The site on this Hpt domain-containing protein from Corallincola posed a problem of mixed chemistry. Its helices displayed leucines, a cysteine and a phenylalanine among small hydroxyl-bearing side chains, along with neighbouring acidic residues and an arginine. An antibody Fv had to cover the nonpolar surface while compensating any charged or polar groups that it cut off from water.

Target sequence: MNTSCLSEETLEKLLADTGIALWPQLRTCFIDEAQSRVEALSNCSNDRQLLLRESHTLCTSGATFGAIVLSECAGRIEGLALAGSPEEINELIAQLERLWQQTQSELLAYQPKEP

Starting Fv: VH: EVKLEESGGGLVQPGGSMKLSCAASGFPFGLLYMDWVRQSPEKGLEWVAEIKSKNDNYAIHYAESVKGRFTVSRDDSKSSVYLQMNSLRAEDTGIYYCSGIKYFYWGQGTLVTVSA VL: QVVLTQSPGIMSASPGEKVTITCSASSSVSSIYWFQQKPGTSPKLWIYSTSNLESGVPARFRGSGSGTSYSLTISRMEAEDAATYYCQQKSSYPVTFGGGTKLEIK

Predicted structure:
Amino acid sequence: MNTSCLSEETLEKLLADTGIALWPQLRTCFIDEAQSRVEALSNCSNDRQLLLRESHTLCTSGATFGAIVLSECAGRIEGLALAGSPEEINELIAQLERLWQQTQSELLAYQPKEP
Amino acid sequence: EVKLEESGGGLVQPGGSMKLSCAASGFPFGLLYMDWVRQSPEKGLEWVAEIKSKNDNYAIHYAESVKGRFTVSRDDSKSSVYLQMNSLRAEDTGIYYCSGIKYFYWGQGTLVTVSA
Amino acid sequence: QVVLTQSPGIMSASPGEKVTITCSASSSVSSIYWFQQKPGTSPKLWIYSTSNLESGVPARFRGSGSGTSYSLTISRMEAEDAATYYCQQKSSYPVTFGGGTKLEIK
């Protein structure tokens, strides 16, 4: 039994104020920005200031767009960015990459419901 | 329906200043980046500036050609983005667009003419 | 800065012809956006993230490519496709556009 990467409650709240018609465009915006941040984290694991900045933003944007599992992983990277071991950070980045693939698939499949 | 409406363009002398506004509606403005793009016959489409959302601490990027002379800002409570243009040059002449939702939507543009 | 070079700068095509417009990047980018612009109007997003057609874009359009080489293809030219097409990257700052390709109908 698979555990969802998404909070449907968060997504419903996000779309209640804006309407569901914009979901394809909003989803695309989040996916493109998240992809860029995951790539940045993967390519500069030895730049601690960039790790801190990119992981912080991914954590907060993920929470806003209902990507709660991705958000939690990004938060763990954020917590280790300045002083954590490189091995531990790299393991979390590998986990982030896998979670991002699953999260992206779930976002693309999500069908918002009218309230 | 998404609406973006630029205003504030006009004729200005070299060295002058001008402030453009873009009023937005129909989308969650405060969660999204906003961009200014200009267009001229000589240079085509040229990105000017981007202001990010609160989630990115409102981070800003400028094109090198305008850095130090232009300032972008936003007011999420008014769903508006602004472009303060100082030390204007003839090469800044063009139609200025605001763009939102990762360039899915563009305003109709406002013409800025920098001429003696 | 990533320079996008579009080719050709201007071309004509007869109805029913296949059209290919290229966008070459000076360094690798993750994706390319395509915009259509007709005289007197704002640019319209036409193809996003390299290959995805925006709503309302006819199925005869196709985007493809990777790395430094991207293209927009029209399988069969229609008169309404006459416009200027711009590619864009935002994989790195500054965001850059290609110089445009003016596509005319014969």
């Amino acid at each position: 039994m698979n555990t969802s990467c998404l909070s449907e409650e968060t997504l419903e709240k996000l779309l209640a104020d804006t309407g569901i018609a914009l979901w394809p465009q909003l989803r695309t915006c989040f996916i493109d920005e998240a992809q860029s941040r995951v790539e940045a984290l993967s390519n500069c694991s030895n730049d601690r200031q960039l790790l801190l900045r990119e992981s912080h933003t991914l954590c907060t944007s993920g929470a806003t767009f209902g990507a709660i599992v991705l958000s939690e992983c990004a938060g763990r990277i954020e917590g280790l960015a300045l002083a954590g071991s490189p091995e531990e950070i790299n393991e979390l980045i590998a986990q982030l990459e896998r979670l991002w693939q699953q999260t992206q698939s779930e976002l693309l499949a999500y069908q918002p419901k009218e309230p | 329906e998404v609406k973006l409406e630029e205003s504030g363009g006009g004729l200005v002398q070299p060295g002058g200043s001008m402030k453009l506004s873009c009023a937005a509606s129909g989308f969650p403005f405060g969660l999204l980046y906003m961009d200014w793009v200009r267009q001229s016959p000589e240079k085509g489409l040229e990105w000017v500036a981007e202001i990010k959302s609160k989630n990115d601490n409102y981070a800003i990027h400028y094109a090198e050609s305008v850095k130090g002379r232009f300032t972008v800002s936003r007011d999420d409570s008014k769903s508006s983005v602004y472009l303060q243009m100082n030390s204007l040059r003839a090469e800044d002449t063009g139609i200025y667009y605001c763009s939102g939702i990762k360039y899915f939507y563009w305003g109709q543009g406002t013409l800025v003419t920098v001429s003696a | 800065q990533v320079v996008l070079t579009q080719s050709p700068g201007i071309m004509s095509a007869s109805p029913g012809e296949k059209v290919t417009i290229t966008c070459s990047a000076s360094s690798s980018v993750s994706s390319i956006y395509w915009f259509q612009q007709k005289p007197g109007t704002s640019p319209k997003l036409w193809i996003y993230s390299t290959s995805n057609l925006e709503s309302g874009v006819p199925a005869r359009f196709r985007g493809s490519g990777s790395g430094t080489s991207y293209s927009l293809t029209i399988s069969r030219m229609e008169a309404e496709d006459a416009a200027t097409y711009y590619c864009q990257q935002k994989s790195s700052y500054p965001v850059t556009f290609g110089g445009g390709t003016k596509l005319e109908i014969k």

All structures and outcomes were computational predictions, and none came from an assay. Binder residues are marked HC (heavy chain) or LC (light chain) and numbered sequentially along each chain. The starting Fv served as the first lead, and mutations were carried forward only when their variant replaced the current lead.

## Variant 1

HC N55K replaced a CDR-H2 asparagine that lay against target Thr60 and hydrogen-bonded to Thr64. Carrying it, the binder was predicted to attach about as firmly as the current lead, which stayed in place. The lysine formed a salt bridge with target Glu33 and contacted Thr57, Thr60 and Ser61, gains that may have been offset by the lost hydrogen bond.

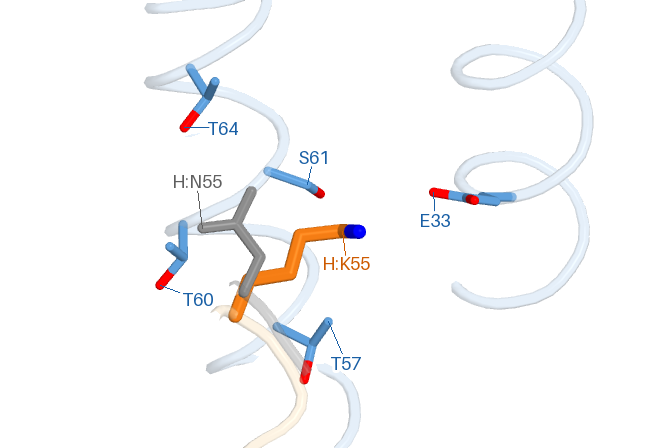
HC N55K with target Glu33, Thr57, Thr60, Ser61 and Thr64, showing the old side chain in gray, the new in orange and target residues in blue. Each close-up shows one of several predicted models, with close polar atoms joined by dashes; some don't hold up in repeat predictions, and the text doesn't count them.

## Variant 2

HC P28V + HC Y33A changed CDR-H1, where the proline rested on target Thr18 and Leu26, and the tyrosine contacted target Glu33 and hydrogen-bonded to Arg37. Per the model, the pair probably impaired recognition severely. No reliable binding geometry emerged, so lost loop rigidity and lost tyrosine contacts both remained possible causes.

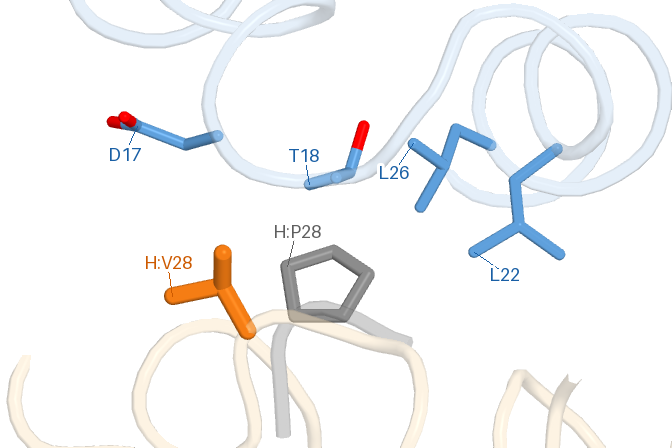
HC P28V with target Asp17, Thr18, Leu22 and Leu26.

## Variant 3

HC G26L + HC Y105I replaced a CDR-H1 glycine that grazed target Leu22 and a CDR-H3 tyrosine that hydrogen-bonded to target Gln25. Modelled binding moved sharply downward from the current lead. The new contacts were uncertain, but isoleucine cannot supply that hydrogen bond, and leucine may have strained a backbone suited to glycine.

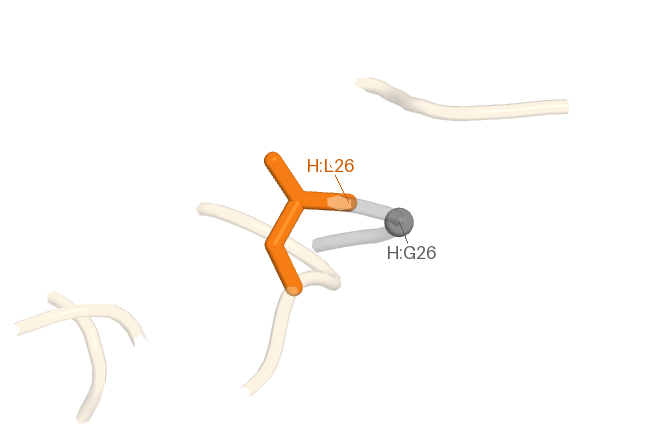
HC G26L laid onto the earlier design's pose, with no target residue near enough to draw.

## Variant 4

HC G26E + HC D56V altered the same glycine near target Leu22 and removed the CDR-H2 aspartate that paired with target Arg37. The variant was predicted to associate far less readily than the current lead. It could not be placed with confidence; losing the salt bridge was a plausible cause, although the added glutamate could also have contributed.

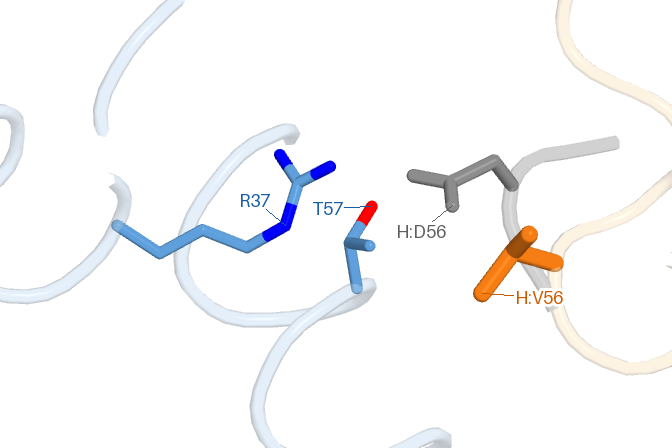
HC D56V with target Arg37 and Thr57.

## Variant 5

HC Y33D + HC D56Q exchanged two partners of target Arg37, the hydrogen-bonding tyrosine and the salt-bridging aspartate. The mutations compromised predicted affinity. The pose was unresolved, but moving the negative charge from CDR-H2 to CDR-H1 apparently did not substitute for the original arrangement.

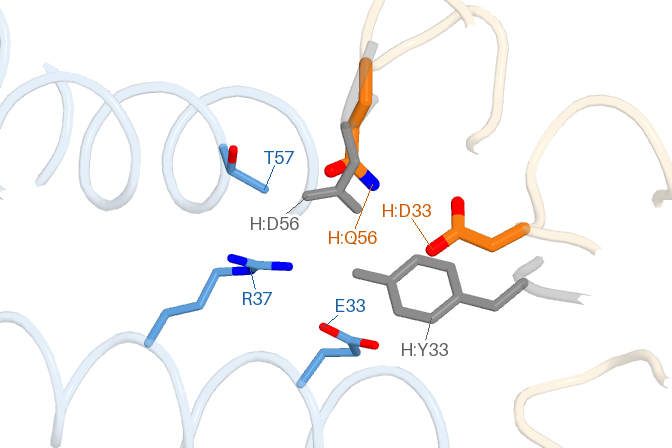
HC Y33D + HC D56Q with target Glu33, Arg37 and Thr57.

## Variant 6

HC F27G + HC N55S shrank a CDR-H1 phenylalanine that brushed target Leu22 and the asparagine beside target Thr60 and Thr64. With both, the binder was expected to attach far less firmly. No dependable interface emerged. Since the phenylalanine made so little contact, any role it had probably lay in supporting its loop.

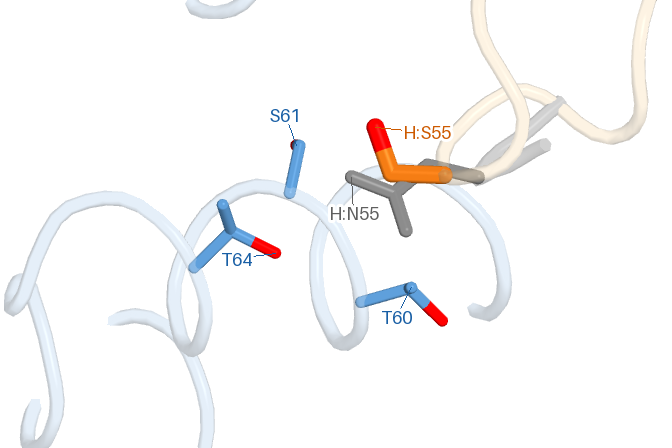
HC N55S with target Thr60, Ser61 and Thr64.

## Variant 7

HC P28V + LC Y48L replaced the proline against target Thr18 and Leu26 and a framework tyrosine against target Thr28. Per the model, recognition probably suffered greatly, and the Fv's position became uncertain. HC P28V had now appeared in two unfavorable pairs, which cast suspicion on it without isolating its effect.

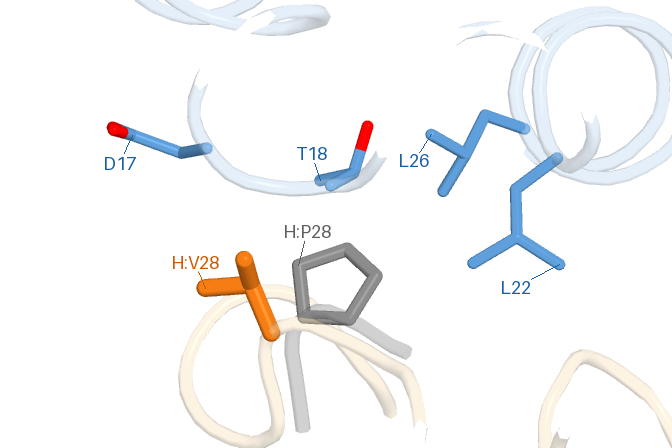
HC P28V near target Asp17, Thr18, Leu22 and Leu26.

## Variant 8

HC G26L + HC I101L changed the glycine near target Leu22 and a CDR-H3 isoleucine that met target Gln25 and Cys29. Relative to the current lead, computed binding fell steeply. No contacts could be trusted. Leucine preserves isoleucine's hydrophobicity, so altered branching or the missing glycine seemed likelier explanations.

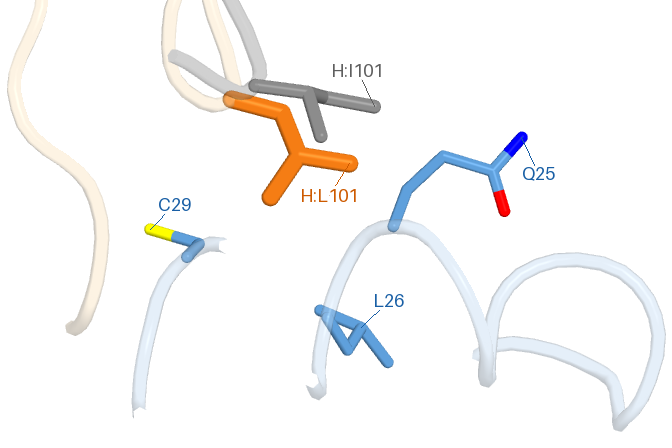
HC I101L with target Gln25, Leu26 and Cys29.

## Variant 9

HC L32P replaced a CDR-H1 leucine that leaned on target Leu26. This variant was predicted to associate much less readily than the current lead. Its placement was unreliable, but proline shortens the nonpolar reach, removes a backbone NH and restricts the backbone, any of which could have disrupted the loop's fit.

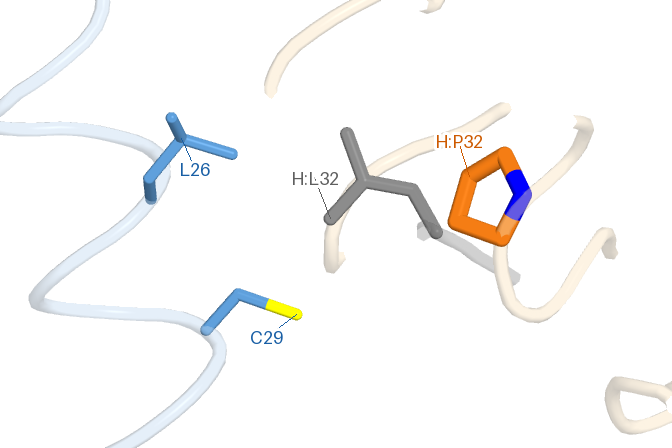
HC L32P with target Leu26 and Cys29.

## Variant 10

HC L31M + LC Y48F altered the CDR-H1 leucine against target Thr64 and the tyrosine against target Thr28. The mutations severely compromised modelled affinity. Without a credible pose, contacts could not explain why such conservative changes cost so much.

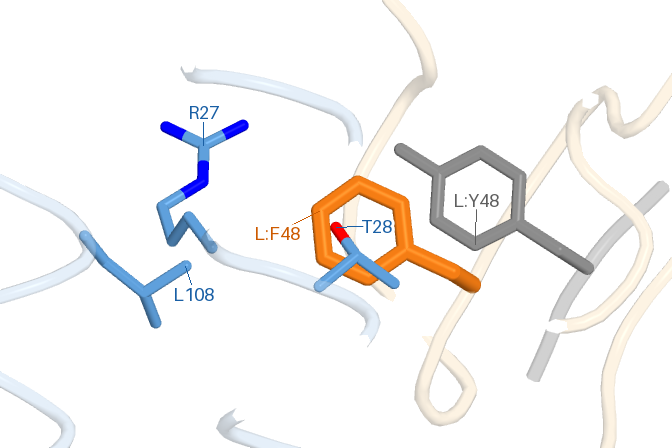
LC Y48F with target Arg27, Thr28 and Leu108.

## Variant 11

HC Y33P + HC K102Q replaced the tyrosine at target Glu33 and Arg37 and a CDR-H3 lysine that touched target Cys29 and formed a salt bridge with Glu33. Carrying both, the binder was predicted to attach more firmly, and it became the current lead.

The proline made no persistent contact, while the glutamine stayed against target Cys29 and hydrogen-bonded to its backbone. New salt bridges joined HC Lys52 to target Glu33 and LC Lys90 to target Asp32. Removing a bulky ring and a positive charge may have let these lysines pair better with the acids, though neither mutation could be credited alone.

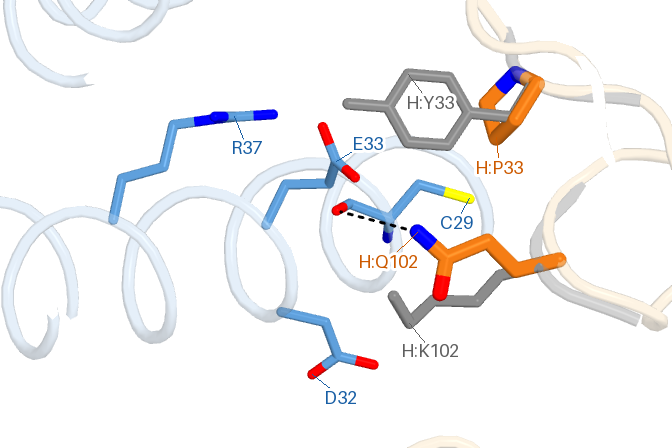
HC Y33P + HC K102Q with target Cys29, Asp32, Glu33 and Arg37.

## Variant 12

HC N55Y + HC I101N changed the asparagine against target Thr60 and the isoleucine against target Gln25 and Cys29. Per the model, the pair probably weakened recognition greatly. The complex was poorly defined; a polar amide may have suited the isoleucine's site badly, or the tyrosine may have been too bulky.

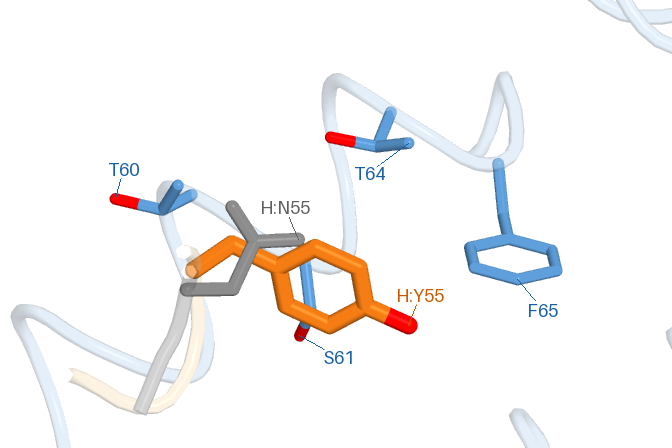
HC N55Y with target Thr60, Ser61, Thr64 and Phe65.

## Variant 13

HC N55L changed only that asparagine, which in the current lead touched target Thr60 without its earlier hydrogen bond to Thr64. Modelled binding moved upward, and the variant took over as lead. Leucine settled against target Ser61 and Thr64. A nonpolar side chain probably covered this patch, which offers a threonine methyl group, at a lower desolvation cost than asparagine or the lysine tried earlier.

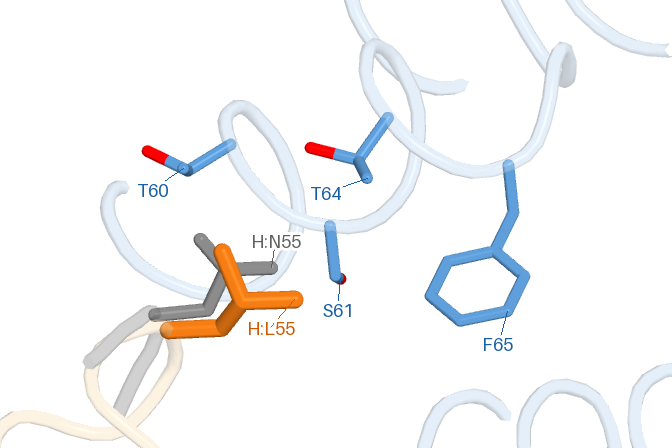
HC N55L with target Thr60, Ser61, Thr64 and Phe65.

## Variant 14

HC K52R + LC K90H replaced a CDR-H2 lysine that paired with target Glu33 close to Arg37, and a CDR-L3 lysine that paired with target Asp32. The variant was predicted to associate more readily and became the current lead.

Arginine kept both the salt bridge and the nearby like charge, whereas histidine had no lasting target contact. Target Asp32 gained a hydrogen bond from HC Gln102 and lost one from LC Tyr33. The benefit may have come from this exchange or from arginine's broader charged group.

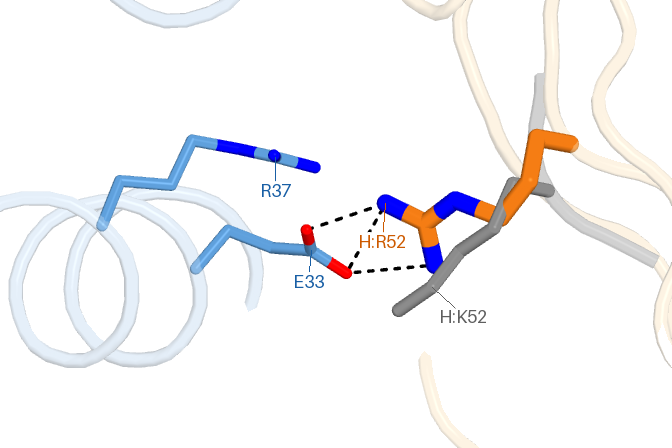
HC K52R with target Glu33 and Arg37.

## Variant 15

HC R52K + HC D56Y reverted the arginine paired with target Glu33 and replaced the aspartate that bridged to target Arg37 and hydrogen-bonded to Thr57. The mutations reduced predicted affinity. Lysine retained its salt bridge and tyrosine contacted target Glu33, Thr57 and Ser61, but HC Leu55 lost touch with Ser61. The ring's contacts probably failed to repay the aspartate's polar bonds, although the reversion may also have mattered.

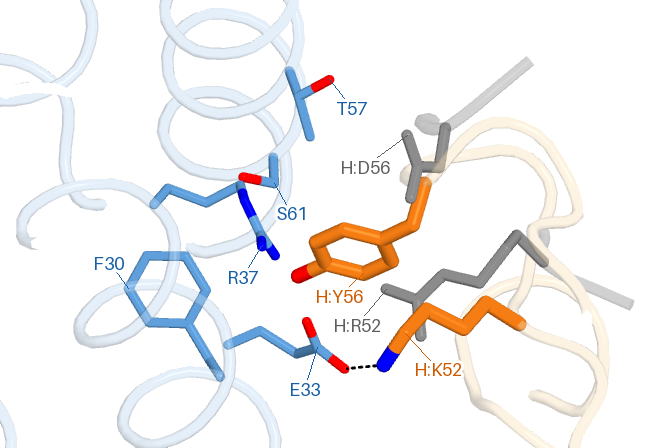
HC R52K + HC D56Y with target Phe30, Glu33, Arg37, Thr57 and Ser61.

## Variant 16

HC F27T + LC H90K replaced the phenylalanine that skimmed target Thr18 and Leu22 and the histidine that lacked a stable partner. With these, the binder was expected to attach far less firmly. Threonine only grazed target Leu22, as lysine did Asp32. That aspartate switched its hydrogen bond from HC Gln102 back to LC Tyr33, and HC Leu32 lost contact with target Cys29. The switch suggested that LC position 90 influenced this polar network, while threonine may have loosened CDR-H1.

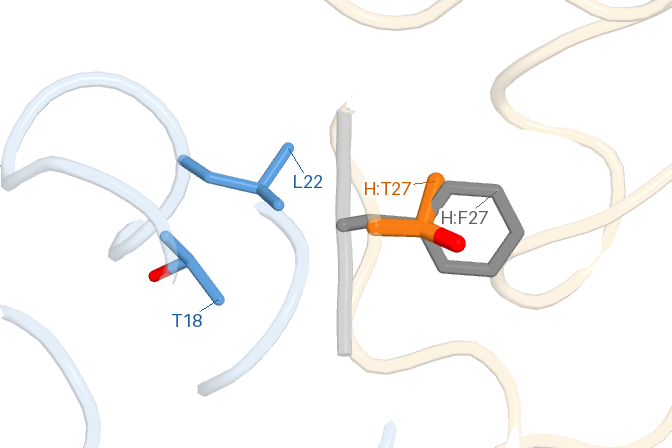
HC F27T with target Thr18 and Leu22.

## Variant 17

LC Y33F + LC Y48W changed a CDR-L1 tyrosine in marginal contact with target Thr28 and Asp32 and the framework tyrosine against Thr28. Per the model, recognition was probably much impaired. Phenylalanine held no consistent contact, and tryptophan still met target Thr28. These small differences did not explain the size of the loss.

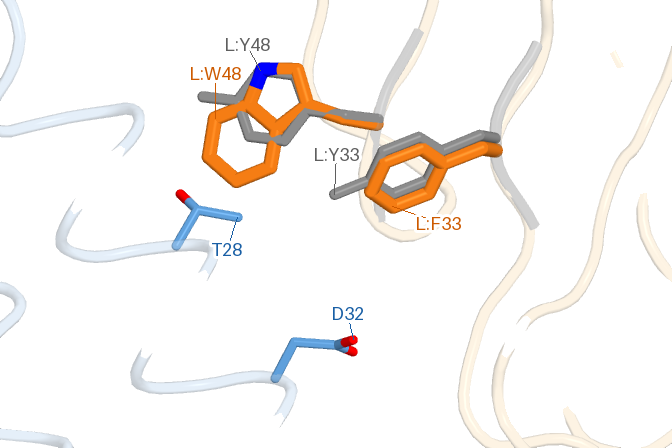
LC Y33F + LC Y48W with target Thr28 and Asp32.

## Variant 18

HC L55H + HC F104L replaced the leucine on target Ser61 and Thr64 and a CDR-H3 phenylalanine on target Gln25 and Thr28. Computed binding dropped far below that of the current lead. The geometry was unsettled, but both changes could have reduced nonpolar coverage of the helices.

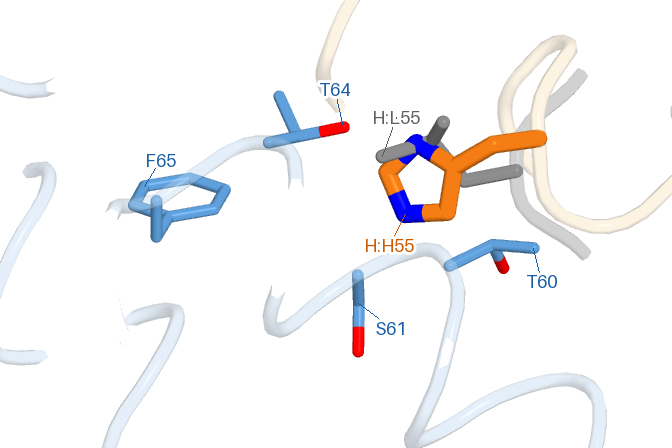
HC L55H with target Thr60, Ser61, Thr64 and Phe65.

## The resulting design

The best design was variant 14, carrying HC Y33P + HC K52R + HC N55L + HC K102Q + LC K90H. It was predicted to bind far better than the starting Fv, with a confidently modelled interface.

Final Fv: VH: EVKLEESGGGLVQPGGSMKLSCAASGFPFGLLPMDWVRQSPEKGLEWVAEIRSKLDNYAIHYAESVKGRFTVSRDDSKSSVYLQMNSLRAEDTGIYYCSGIQYFYWGQGTLVTVSA VL: QVVLTQSPGIMSASPGEKVTITCSASSSVSSIYWFQQKPGTSPKLWIYSTSNLESGVPARFRGSGSGTSYSLTISRMEAEDAATYYCQQHSSYPVTFGGGTKLEIK

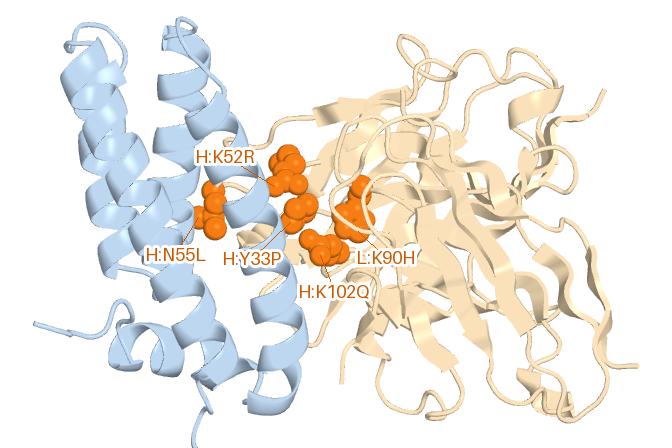
The whole final complex, with the target pale blue, the binder pale orange and side chains that differ from the start as orange spheres.

## What the predictions favored

The heavy chain carried most of the interface. The predictions favored nonpolar side chains over target Thr18, Leu22, Leu26 and Cys29, supplied by HC Val2, Pro28, Leu32 and Ile101. Aromatic HC Phe104 and LC Tyr48 covered target Thr28, and HC Tyr105 hydrogen-bonded to target Gln25. HC Leu31 and Leu55 met target Thr64, with HC N55L the only gain traced to a single mutation.

At the charged patch, the preferred arrangement placed a cation at HC 52 for target Glu33, an aspartate at HC 56 for target Arg37 and Thr57, and a neutral hydrogen-bond donor at HC 102 for target Asp32. HC 33 and LC 90 needed no steady target contact, and an extra salt bridge did not guarantee better predicted binding.

The clearest change to avoid was proline at HC 32. Variants replacing HC Gly26, Phe27, Pro28, Asp56 or Ile101, or LC Tyr48, also repeatedly fared worse, although always alongside another mutation. On that evidence, the predictions favored preserving these residues, including the CDR-H1 glycine and phenylalanine that scarcely reached the target.